# Fitting a helical minibinder to a PTS EIIA type-4 domain

This site poses a problem of mixed chemistry: an exposed phenylalanine and neighbouring leucines lie among acidic and basic side chains. A binder has to cover the greasy patch while giving nearby charges either a partner or access to water. The target is a PTS EIIA type-4 domain-containing protein from Thermoanaerobacteraceae, and the binder has 83 residues.

Target sequence: MKVIIVTHGPLARAFVESAKLILGDTVDSYVDIIDFYPYDSMETIKEKIRFQIELLDKRENNVIVLTDLKGGTPFNAAVSLLQDYKFYLIAGINLPMLLEILLTSSEELDSKIIQKIVEIARENITVMYLG

Starting binder: SRARRRERRRRILNVLLAQFKEALARGPDSEDARYGLRQIKKSYRRYRELLPDPADRTPEERAIEALLEALARDPDEFLRLVQ

All structures and outcomes here are computed predictions, with no experimental confirmation.

Initially, binder helix 1 lies across target Phe51 and Leu55, while helix 2 runs from target Arg13, past the strand carrying Asp32, to the loop at Leu56 and Asp57. Each variant is built on and compared with the working design, the best one so far.

## Helix 2 and the charged rim

Changing binder Glu31 to Tyr is expected to hurt. The glutamate, on helix 2, forms a salt bridge with target Arg13, and with tyrosine there the binder has no reliable placement. A neutral ring probably cannot stand in for that charge.

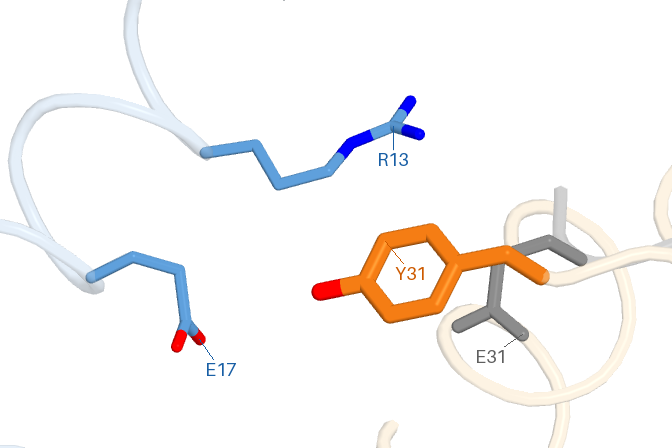
Glu31 to Tyr near target Arg13 and Glu17, with the old side chain gray, the new one orange and target residues blue. Throughout, dashed lines are the polar contacts of just the one model drawn; the description keeps to bonds found in a majority of the models.

A variant combining Lys42 to Arg with Leu50 to Lys underperforms in silico. Binder Lys42 pairs with target Asp32 and hydrogen-bonds to the backbone of Asp28 and Val31, while binder Leu50 rests against target Leu55, Leu56 and Asp57. The new complex is too uncertain to read. Arginine may fit the lysine's niche poorly, or a charge at 50 may not suit the leucines.

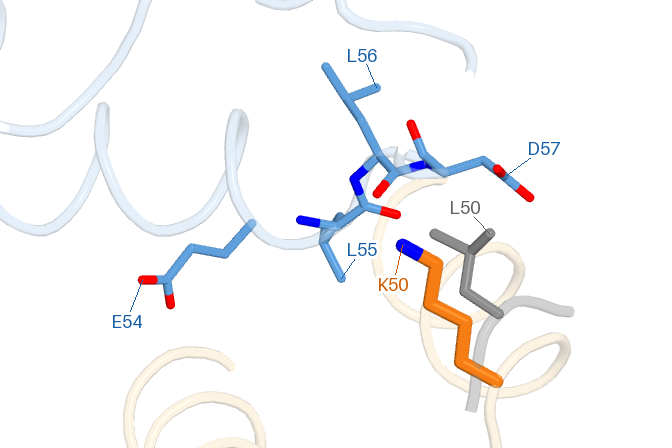
Leu50 to Lys beside target Glu54, Leu55, Leu56 and Asp57.

Binder Asp32 to Arg, together with Gln39 to Tyr, also underperforms. The binder's Asp32 is a second partner for target Arg13, whereas its Gln39 only grazes the target's own Asp32. No dependable arrangement emerges. Facing arginine with arginine is a plausible cause, though the tyrosine's bulk could contribute.

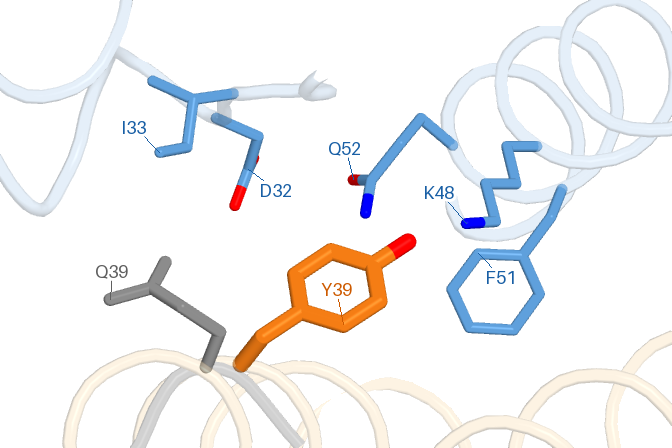
Gln39 to Tyr, overlaid on the working design's pose, near target Asp32, Ile33, Phe51 and Gln52.

Taken together, Glu22 to Ala and Gln39 to Met are expected to hurt. Alanine removes the helix 1 carboxylate that pairs with target Lys48, and methionine puts a nonpolar chain near target Asp32. The docking becomes uncertain, and either change could be responsible.

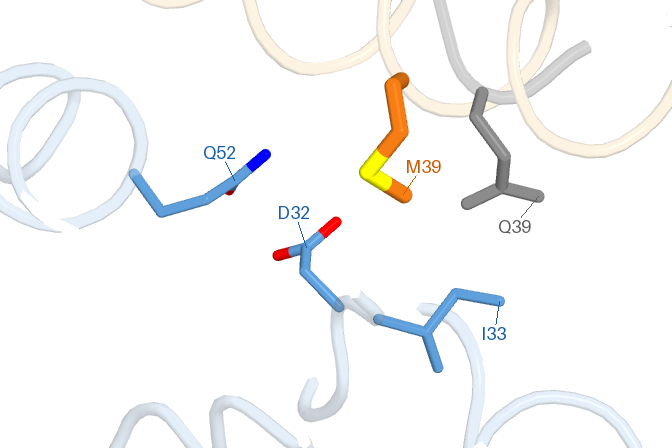
Gln39 to Met, overlaid on the working design's pose, near target Asp32, Ile33 and Gln52.

With Lys42 to Arg and Arg46 to Glu, the binder underperforms in silico. Its Arg46 sits near the like charge of target Lys2 but also bridges to target Asp32, so glutamate might relieve one repulsion only to create another. The variant finds no convincing position, and the change at 42 remains a suspect too.

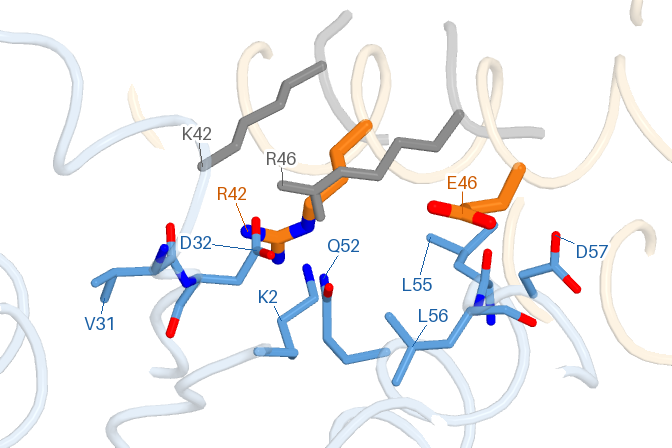
Lys42 to Arg and Arg46 to Glu, overlaid on the working design's pose, near target Lys2, Val31 and Asp32.

Binder Asp32 to Phe, made alone, is expected to hurt. Phenylalanine cannot keep the salt bridge to target Arg13, and the modelled complex becomes unreliable. As at binder position 31, the target's arginine seems to prefer a carboxylate to a ring.

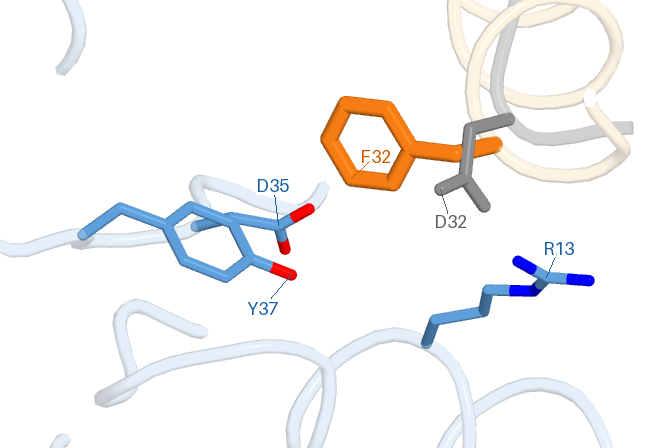
Binder Asp32 to Phe near target Arg13, Asp35 and Tyr37.

## Helix 1 along target Glu54 and Phe51

The Arg8 to Tyr variant underperforms in silico. Binder Arg8 donates a hydrogen bond to the backbone of target Glu54, which a stiffer tyrosine may be unable to reach. Without a trustworthy structure, that remains a guess.

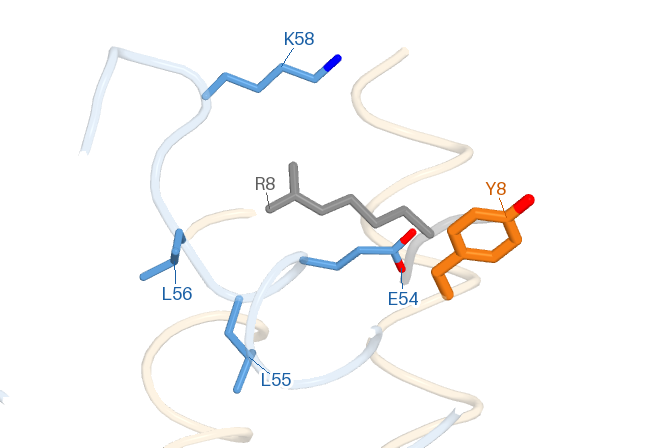
Arg8 to Tyr, overlaid on the working design's pose, near target Glu54, Leu55, Leu56 and Lys58.

The Leu16 to Phe variant outperforms the starting binder by a wide margin in silico and becomes the working design. Both side chains lie against target Phe51, but now binder Gln19 also meets that ring and binder Tyr47 reaches target Leu55, while binder Leu50 lets go of target Asp57. The larger aromatic surface probably helps both helices settle around the hydrophobic patch.

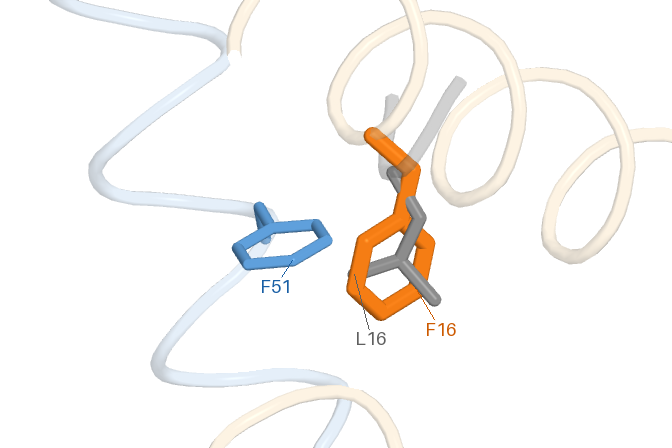
Leu16 to Phe against target Phe51.

## Around target Gln52 and Leu55

Changing Arg46 to Asp is expected to hurt badly. In the working design, this binder arginine hydrogen-bonds to target Gln52 as well as pairing with target Asp32. With aspartate, the binder cannot be placed with confidence. Those two interactions apparently outweigh any repulsion from target Lys2.

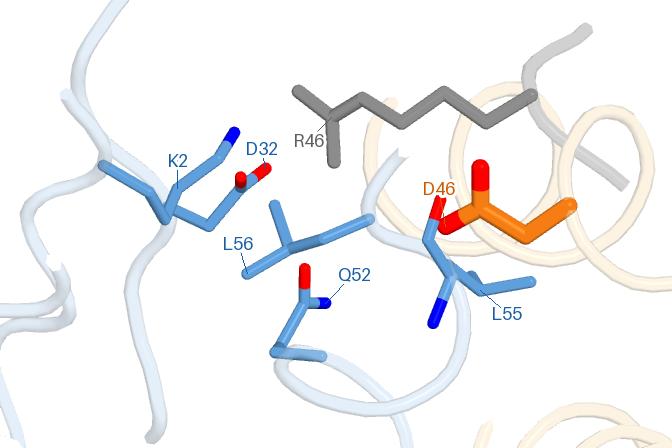
Arg46 to Asp, overlaid on the working design's pose, near target Lys2, Asp32 and Gln52.

Ala18 to Leu and Leu50 to Ile are together expected to help, and both are carried forward. On the binder, Ala18 has no consistent contact, whereas Leu18 brushes target Thr44 and Lys48. Binder Ile50 sits on target Leu55, as the leucine does. Extra coverage at the edge or a better-shaped branch could explain the gain, but the two cannot be separated.

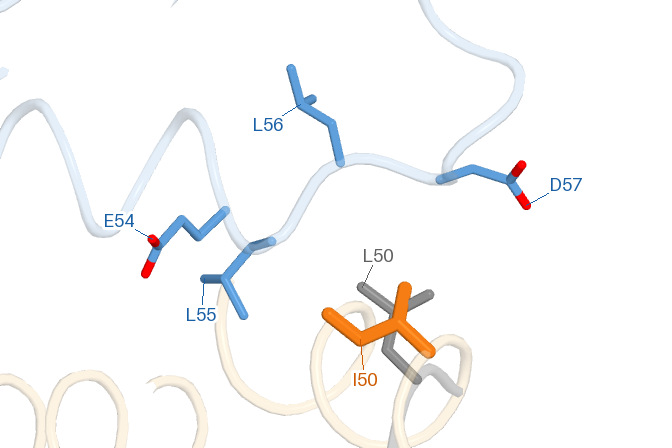
Leu50 to Ile beside target Glu54, Leu55, Leu56 and Asp57.

## The hydrophobic centre

Pairing Ile12 to Phe with Phe16 to Leu gives a variant that greatly underperforms in silico. Binder Phe12 keeps the isoleucine's contacts with target Phe51 and Leu55 and adds Glu54, and binder Leu16 still touches Phe51. Binder Ser43 gains a hydrogen bond to target Gln52, but binder Arg8, Arg11 and Val15 lose their packing against target Glu54, Arg50 and Glu47, respectively. A ring at 12 appears to be no substitute for one at 16.

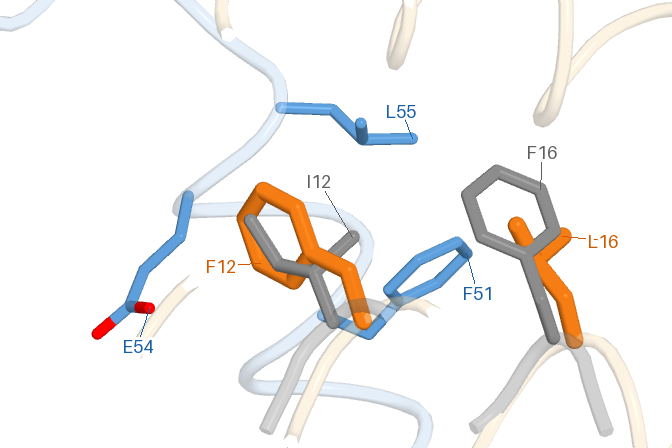
Ile12 to Phe and Phe16 to Leu against target Phe51, Glu54 and Leu55.

On its own, Ile12 to Leu is expected to hurt severely. The binder shifts, and its residue 12 leaves target Phe51 and Leu55 without finding a steady partner. Binder Arg11 and Val15 also stop packing against target Arg50 and Glu47. Because the two side chains are isomers, shape is the likely issue: isoleucine's branch near the backbone may seat the helix.

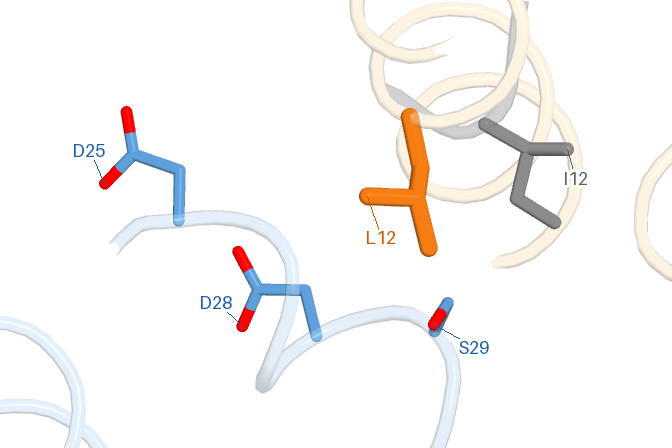
Ile12 to Leu, with the earlier binder overlaid on the new pose, near target Asp25, Asp28 and Ser29.

## The flanks of the patch

Arg46 to Gln combined with Glu60 to Arg underperforms heavily in silico. Binder Glu60, on helix 3, has no regular target contact, and the variant yields no interpretable complex. Losing the salt bridge from binder Arg46 to target Asp32 would fit the other replacements at 46, although an indirect effect from position 60 is possible.

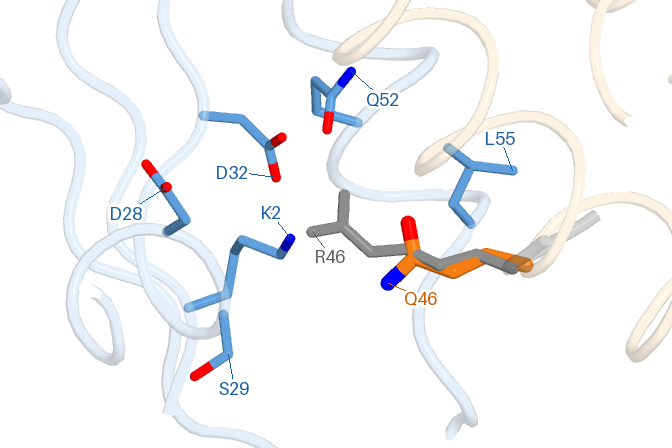
Arg46 to Gln near target Lys2, Asp32, Gln52 and Leu55.

Changing Arg11 to Tyr and Leu18 to Ala is expected to hurt a great deal. Binder Arg11 pairs with target Glu54 and lies along Arg50 despite their like charges, while tyrosine only skims target Glu47 and Phe51. Alanine gives up the leucine's light contacts. Binder Arg8 trades packing for a salt bridge with target Glu54, apparently too little compensation, and binder Val15 loses target Glu47. Both changes may share the cost.

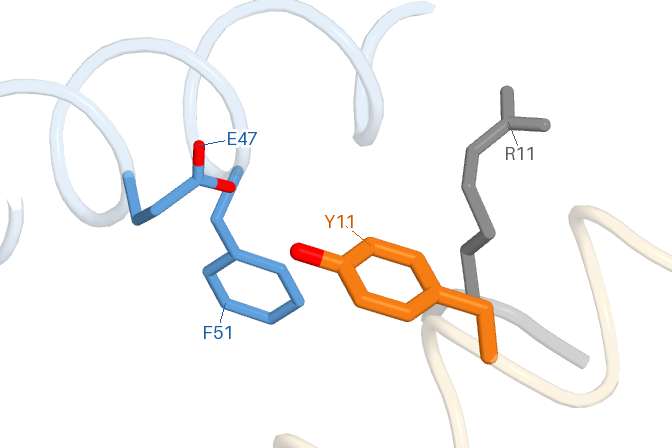
Arg11 to Tyr, with the earlier binder overlaid on the new pose, near target Glu47 and Phe51.

A variant carrying Val15 to Trp and Ile50 to Phe underperforms sharply in silico. Binder Val15 fits against target Glu47 and Phe51, and binder Ile50 against target Leu55. With both enlarged, no credible docking remains, perhaps because one or both rings crowd the interface.

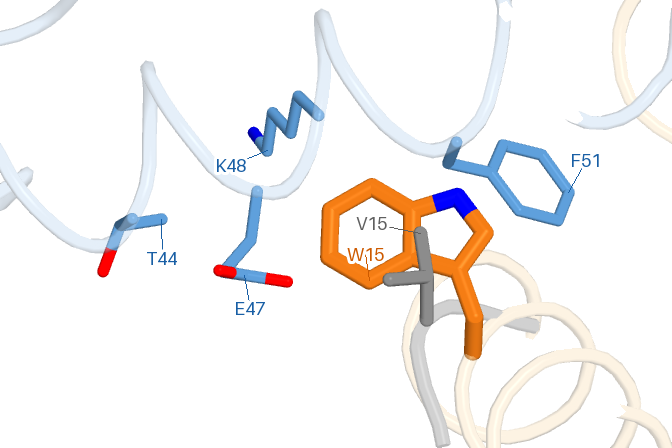
Val15 to Trp near target Thr44, Glu47, Lys48 and Phe51.

Glu22 to Pro is expected to hurt greatly. The binder's glutamate bridges to target Lys48, though it also lies near Asp40; proline instead leans on target Tyr39. Binder Ser43 gains a hydrogen bond to target Gln52, but binder Gln19 comes off target Phe51. The lost charge pair and proline's tendency to distort a helix are both plausible causes.

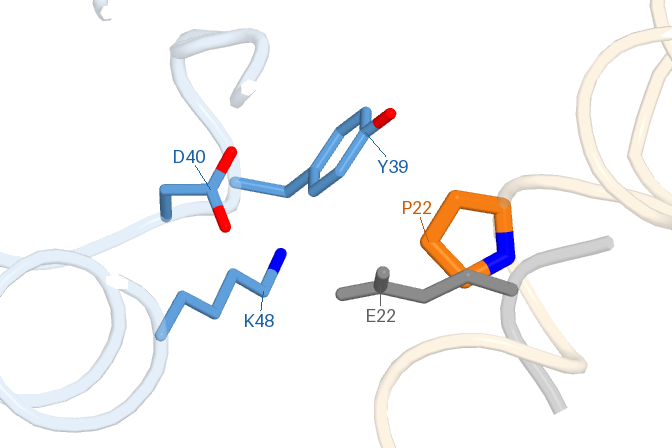
Glu22 to Pro near target Tyr39, Asp40 and Lys48.

## The whole interface

The best design carries Leu16 to Phe, Ala18 to Leu and Leu50 to Ile. It far outperforms the start in silico, and its interface is predicted with confidence.

Final binder: SRARRRERRRRILNVFLLQFKEALARGPDSEDARYGLRQIKKSYRRYREILPDPADRTPEERAIEALLEALARDPDEFLRLVQ

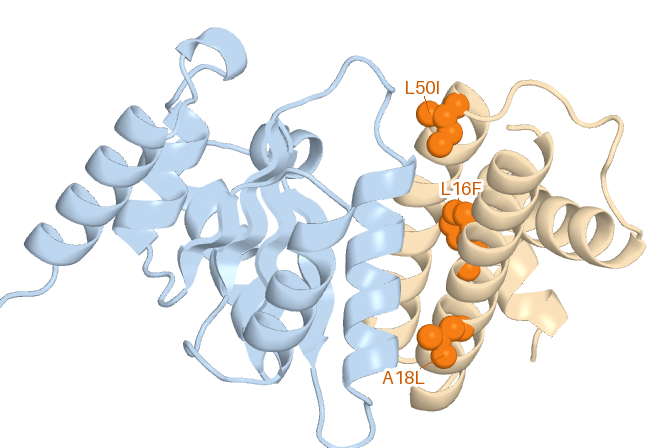
The final complex, with the target pale blue, the binder pale orange and side chains that differ from the start as orange spheres.

The predictions favor a closely fitted hydrophobic cover for target Phe51 and Leu55. On the binder, that means an aromatic ring at 16 and isoleucine at 12, supported by Val15, Gln19, Tyr47 and an aliphatic residue at 50. Leu18 and Ile50 are favored as a pair.

Around that centre, they favor keeping complementary charges: binder acids at 31 and 32 for target Arg13, an acid at 22 for target Lys48, and binder Lys42 and Arg46 for target Asp32. Binder arginines at 8 and 11 engage the backbone and side chain of target Glu54. The results argue against removing these partners, even where a like charge sits nearby, and against proline at 22, reshaping position 12, or putting large rings at both 15 and 50.